A lysine on a helix of the conjugal transfer protein TraD, from Rhodobacterales, marks one end of the binding site, where it hydrogen-bonds to a turn in the backbone of a 77-residue, three-helix minibinder. Basic residues surround it, and beyond them lies a nonpolar surface rich in leucine and alanine.

The target sequence: MPKIDEQIAVVARKIEQNRNRLKDLKGRATKQDRKDDARRKLLYGAAYLAALPSLSTDAQKRSLERVEACITRPKDREFLGLEPLKDTNSHSKISKDADKAVTADLPFASSPTSE

The starting binder: LSMLIIRVIENGIYAMLDVLDENEDDDDADAVIEKAAKAGEKEYKRSFRKVKPYLKSDDDIKMGKNIFKMNIMMARQ

A model of the two together, with the target as the first chain:
Amino acid sequence: MPKIDEQIAVVARKIEQNRNRLKDLKGRATKQDRKDDARRKLLYGAAYLAALPSLSTDAQKRSLERVEACITRPKDREFLGLEPLKDTNSHSKISKDADKAVTADLPFASSPTSE
Amino acid sequence: LSMLIIRVIENGIYAMLDVLDENEDDDDADAVIEKAAKAGEKEYKRSFRKVKPYLKSDDDIKMGKNIFKMNIMMARQ
């Protein structure tokens, strides 16, 4: 009986050690994913800025307005100093300009992922 | 948007990227990302000081600050 109890304890200790190792590896993988995600976002931000001067001043303005419209959370808009999004009375005026701008922008937005 | 302010934003973004590269082996991702954000803000302020006398548009200054803050916000998410 003591030998069986000792063997049970040895196996239990190994299981616990492997549980802790697995938890540590999962935590490290998640943290690496976060750093990779941050790097990716910064690279796209830099690439966007490098591409802006190839556009006319009016096209730059419209592009930035479309990008800012993608920031929808009220707290994020307040942090950036942007006006709160409106969803009512400006619909008819903005939908005309936004519809044309959305059409011009959709081919770029859909290409990288749907291909 | 002024080419000078675009350059300032780029300098800030690349300062953040440099910190991510320097700390690639650091497992504390939240700490690394925050360190990168602080380094980016420091570089943005330093580069902005150099170009401020040549900027004529308050709109470009506000827009540039917003674009840089947007990049930091997205990187923190």

All structures and outcomes here are computed predictions, plausible but untested by experiment. Each mutant carries swaps in the binder and is compared with the working design, the best so far, which at first is the starting binder.

## Positions 10, 24 and 74

The first mutant swaps E to K at position 10, E to D at 24 and M to R at 74, where the old residues touch target L49, K35 and K41, respectively. What these swaps do to predicted binding is weaken it. R74 keeps the backbone hydrogen bond to target K41 but brings like charges together, a plausible penalty. Binder N23 and D26 also lose their bonds to target K35.

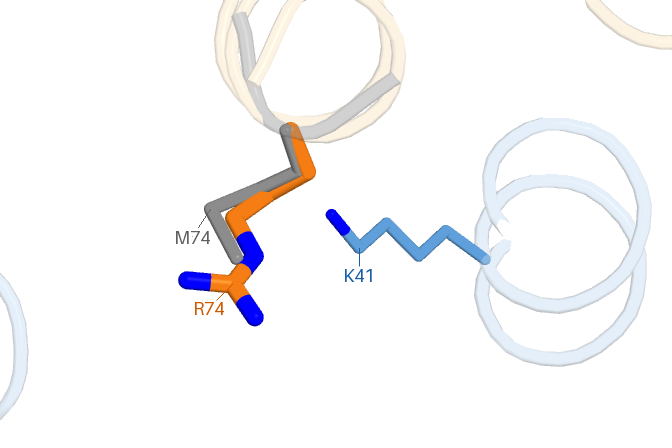
M to R at position 74 beside target K41, with the old side chain gray, the new one orange and the target blue. Throughout, dashed lines are the polar contacts of just the one model drawn; the discussion ignores those that don't recur across predictions.

## Positions 29, 66 and 75

Binder A29 rests against target K31, R34 and K35, N66 bonds to the backbone of target L80, and A75 meets target L42. A to Y at positions 29 and 75, with N to F at 66: a far worse predicted binder. The model finds no reliable placement, though crowding where rings replace alanines is possible.

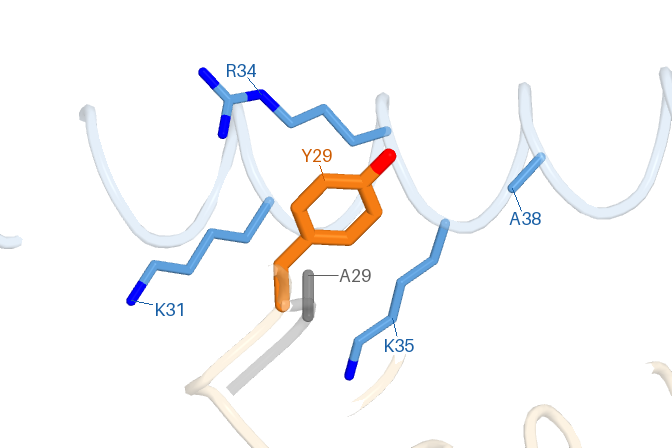
A to Y at position 29, with target K31, R34, K35 and A38.

## Positions 13, 21 and 33

I to F at position 13, D to W at 21 and I to D at 33 alter, in turn, packing against target L42 and A46, a salt bridge to R39, and packing against R34 and A38. Think of the set as a large downgrade to predicted binding. The pose is uncertain, but tryptophan cannot keep the salt bridge, and aspartate suits nonpolar packing poorly.

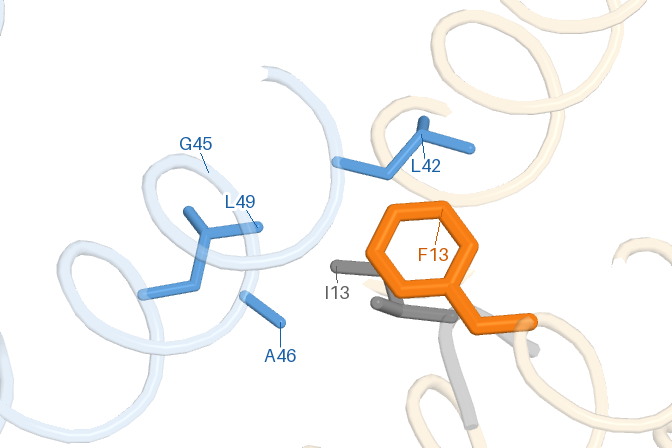
I to F at position 13, with target L42, G45, A46 and L49.

## Positions 1, 73 and 75

This mutant swaps L to F at position 1, M to Y at 73 and A to R at 75. The backbone of L1 bonds to target Q60, M73 lies against target I71, D76 and F79, and A75 meets target L42. Relative to the working design, the mutant is predicted to bind far worse. No dependable structure emerges to show why.

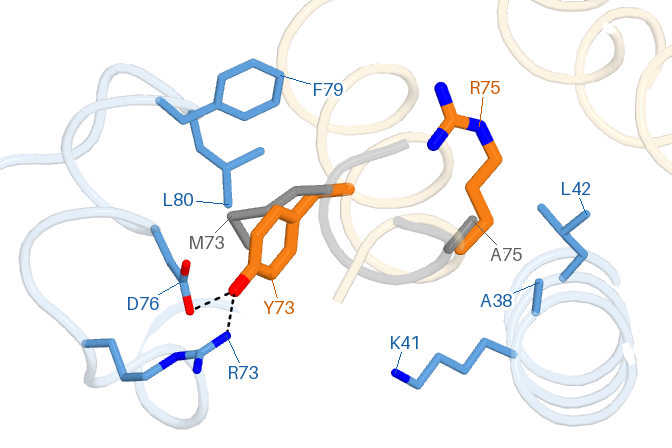
M to Y at position 73 and A to R at 75, near target K41, L42, D76 and F79.

## Positions 23, 28 and 33

The swaps are N to F at position 23, D to E at 28 and I to V at 33. The backbone of N23 bonds to target K35, D28 has no lasting partner, and I33 covers target R34 and A38. In this binder, the combination reduces predicted binding. The complex is too uncertain to supply a cause.

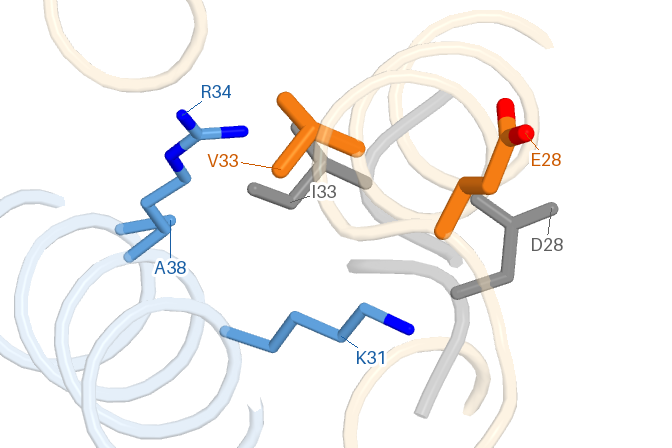
I to V at position 33 and D to E at 28, with target K31, R34 and A38.

## Position 26

D to E at position 26 lengthens a loop residue whose backbone bonds to target K35. The binder bearing it is expected to engage the target about as tightly as the working design does, and the swap is set aside. The bond survives, probably because it needs no particular side-chain length, although binder N23 loses its own.

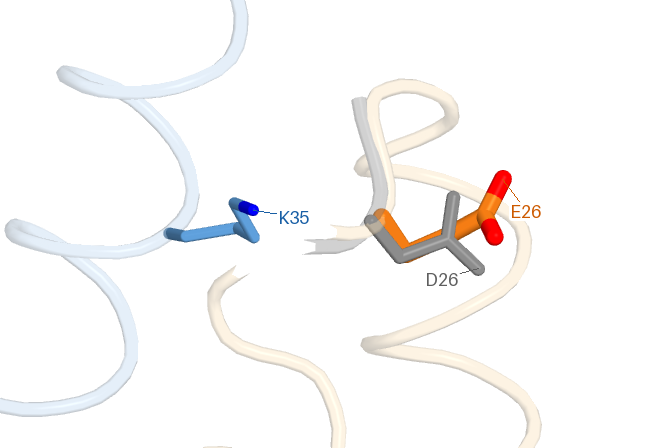
D to E at position 26, with target K35.

## Positions 9, 20 and 77

This mutant swaps I to V at position 9, L to I at 20 and Q to S at 77. I9 touches target L49, L20 touches target A38 and R39, and the terminal Q77 only grazes the target. What the swaps do to predicted binding is strengthen it, and the mutant becomes the working design.

S77 hydrogen-bonds to target K41 and, through its backbone, to target R34. V9 keeps its partner, I20 makes only light contact, and binder I67 shifts from target L64 to L49. The newly anchored terminus may explain the gain, but no swap is tested alone.

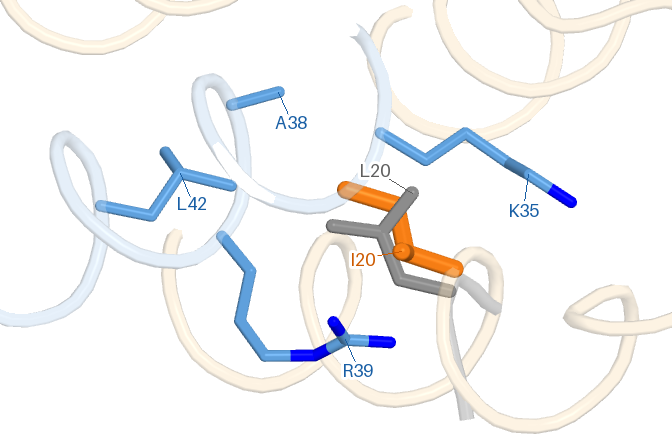
L to I at position 20, with target K35, A38, R39 and L42.

## Positions 16, 23 and 29

Binder M16 leans on target L42, while binder N23 and A29 both meet target K35. M to Y at position 16, N to H at 23 and A to D at 29: a far worse binder in the prediction. Without a trustworthy pose, the loss goes unexplained.

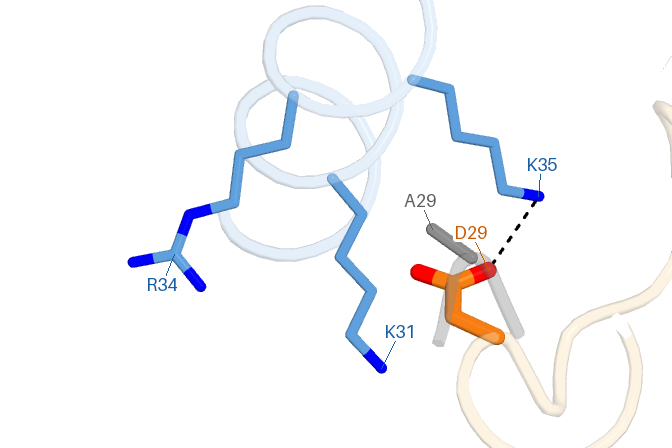
A to D at position 29, with target K31, R34 and K35.

## Position 75

A to L at position 75 enlarges a third-helix residue facing target L42. Think of it as neutral for predicted binding, so alanine stays. Leucine also reaches target A38, as does binder I20, but binder R76 loses its backbone bond to target R34. The gain and loss may cancel.

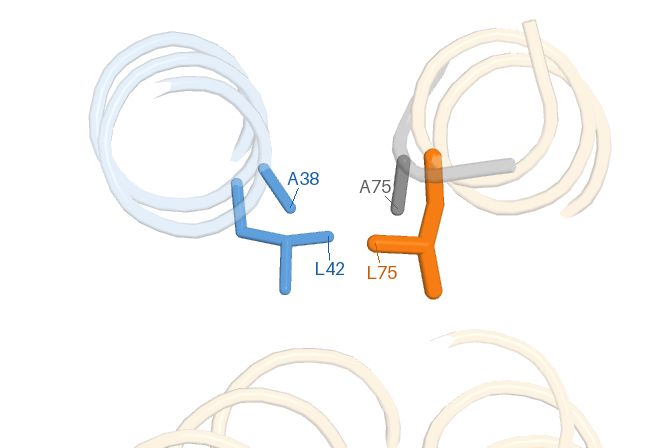
A to L at position 75, with target A38 and L42.

## Positions 16, 71 and 73

The swaps are M to I at position 16, N to Y at 71 and M to K at 73. M16 touches target L42, N71 skims the same target helix, and M73 sits against target I71, D76, F79 and L80. Relative to the working design, this mutant is expected to bind far worse. Its placement is unresolved, though a charge at 73 could suit that largely nonpolar patch poorly.

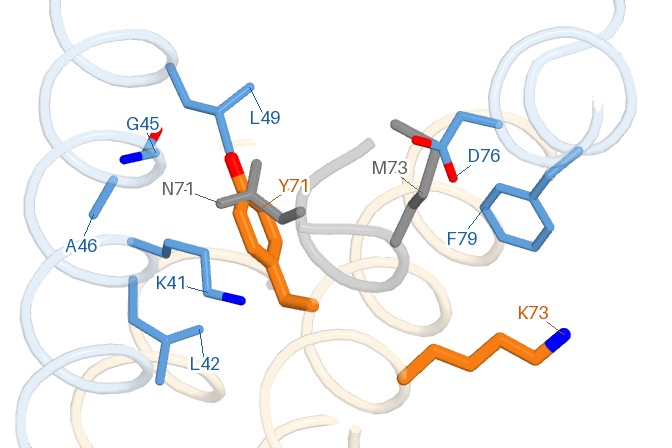
N to Y at position 71 and M to K at 73, near target L42, G45, D76 and F79.

## Positions 27, 29 and 71

D to G at position 27 removes a side chain touching target R28. With it come A to D at 29, against target K31, R34 and K35, and N to F at the lightly engaged position 71. In this binder, the set reduces modelled binding.

The new contacts do not explain this: D29 forms a salt bridge with target K35, and F71 covers target L42, G45 and L49. G27 loses its contact, however, and may loosen the loop.

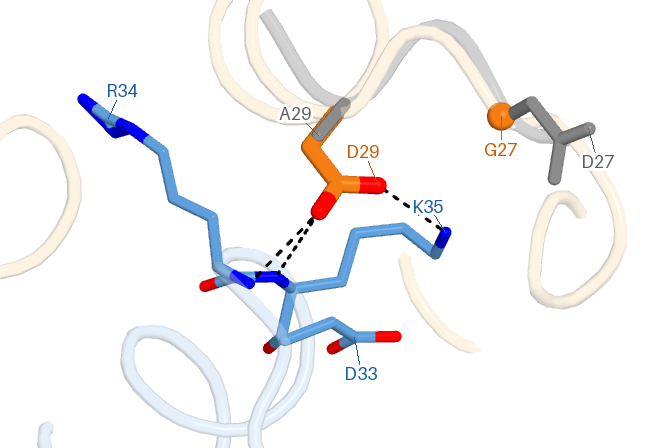
A to D at position 29 and D to G at 27, with target D33, R34 and K35 and the old binder laid onto the new pose.

## Positions 6, 10 and 26

This mutant swaps I to M at position 6, E to R at 10 and D to E at 26. I6 touches target L49 and P53, E10 also touches L49, and the backbone of D26 bonds to target K35. The binder bearing these swaps is predicted to engage the target more tightly than the working design does, and replaces it.

M6 and E26 keep the old contacts, while R10 merely brushes target L49. Binder I20 settles onto target A38 and the backbone of A75 bonds to target R34, though some packing is lost elsewhere. Since E26 alone was neutral earlier, positions 6 and 10 are the likelier contributors.

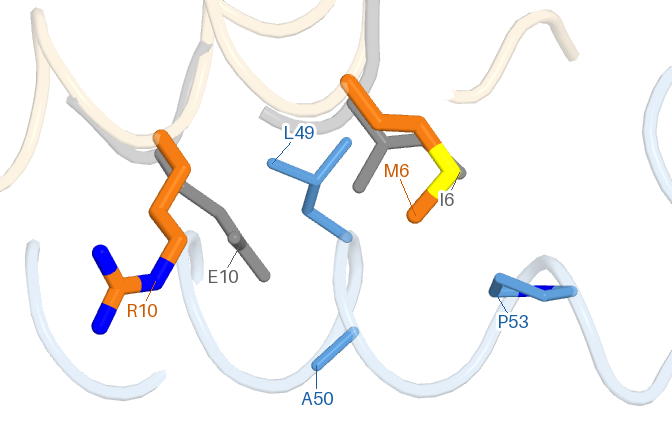
I to M at position 6 and E to R at 10, with target L49, A50 and P53.

## Positions 1, 6 and 71

L to M at position 1, M back to I at 6 and N to L at 71 change residues that meet, in turn, target Q60, the L49 and P53 pair, and L42. What this does to computed binding is weaken it. M1 keeps the backbone bond, but I6 holds only target P53, and L71 lies against target G45. The packing given up on the target's leucines may matter.

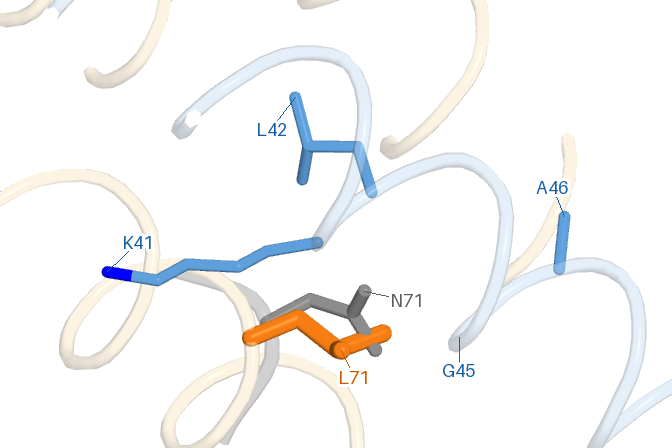
N to L at position 71, with target K41, L42, G45 and A46.

## Position 66

In the working design, N66 on the third helix hydrogen-bonds to target E68. N to V at position 66: a better predicted binder, and the new working design. V66 and binder M70 now both rest against target E68, although A75 loses its backbone bond to target R34. Packing along the glutamate's carbon chain may be worth more than a hydrogen bond for which water competes.

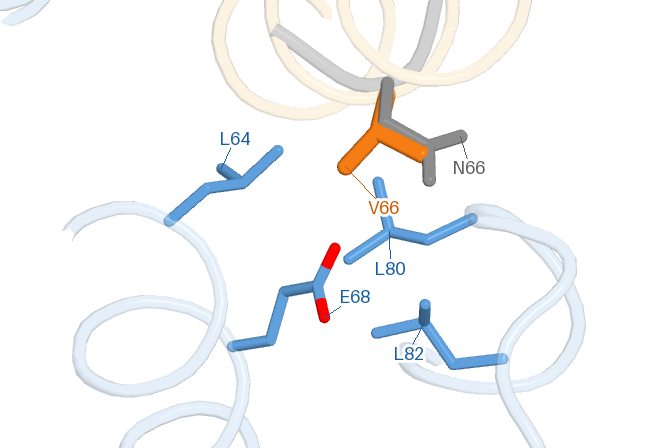
N to V at position 66, with target L64, E68, L80 and L82.

## Positions 66, 67 and 76

The swaps are V to L at position 66, I to T at 67 and R to F at 76. V66 touches target E68, I67 spans target L49 and L64, and R76 grazes target F79. Think of them as a large downgrade to expected binding. No pose is reliable, but a smaller, polar threonine between leucines is a reasonable suspect.

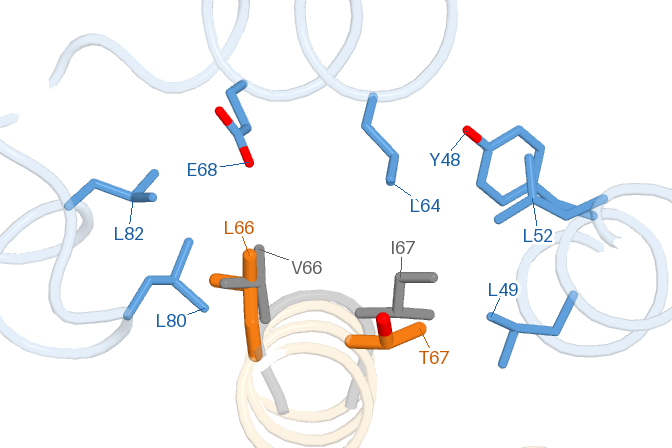
V to L at position 66 and I to T at 67, near target L49, L64, E68 and L80.

## Position 20

I to K at position 20 replaces a first-helix residue lying on target A38 and R39. Relative to the working design, the mutant is predicted to bind less tightly. Lysine keeps those contacts, but binder I13 leaves target L42, and binder N23 and V32 let go of target K35. A positive charge amid the target's basic residues may unsettle the fit.

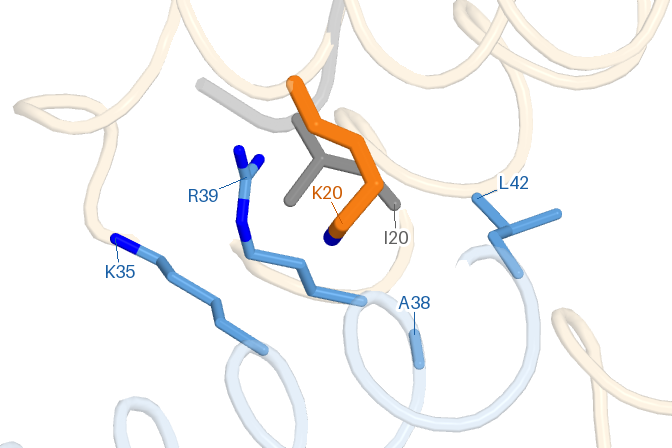
I to K at position 20, with target K35, A38, R39 and L42.

## Position 10

R to W at position 10 replaces a side chain that scarcely reaches target L49. In this binder, the swap greatly reduces predicted binding. Tryptophan gains target A46 and A50, yet binder I20 loses target R39, and binder K69 loses its bond to the backbone of target F79. The rigid ring may act as a wedge that disturbs distant contacts.

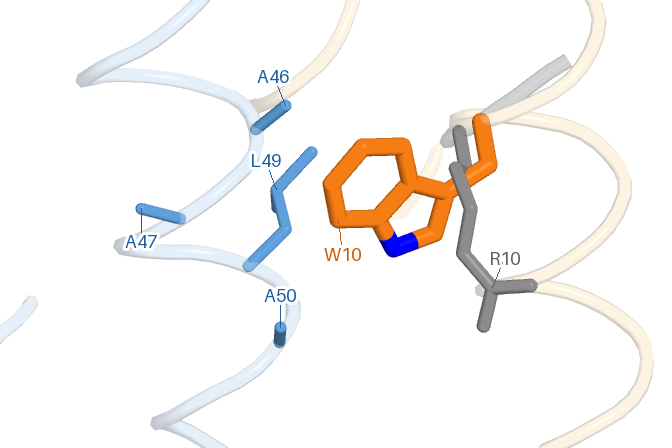
R to W at position 10, with target A46, A47, L49 and A50.

## The resulting design

The best design overall carries M6, V9, R10, I20, E26, V66 and S77, and is predicted to bind far better than the start, with a confidently modelled interface.

Its sequence: LSMLIMRVVRNGIYAMLDVIDENEDEDDADAVIEKAAKAGEKEYKRSFRKVKPYLKSDDDIKMGKVIFKMNIMMARS

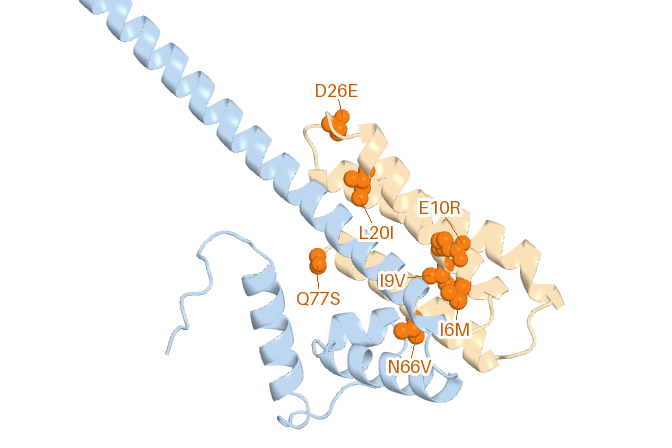
The final complex, with the target pale blue, the binder pale orange and side chains that differ from the start as orange spheres.

The predictions favor a binder with a largely aliphatic face. Binder positions 6, 9, 13, 16, 17 and 20 follow the target from A38 past L42 and L49 to P53. Methionines and branched side chains at 63, 66, 67, 70 and 73 cover target L64, E68, F79 and L80, and valine at 66 is the only gain traced to a single swap.

At the basic end, the favored design offers acids at 21, 24 and 30 to target R39 and R34, a loop backbone to target K35, and a serine at 77 to target K41. The predictions argue against lysine at 20 and tryptophan at 10. Less certainly, since the swaps come in groups, they disfavor positive charge at 73 to 75 and larger side chains at 71. Added local contact appears to help only when the rest of the interface stays largely seated.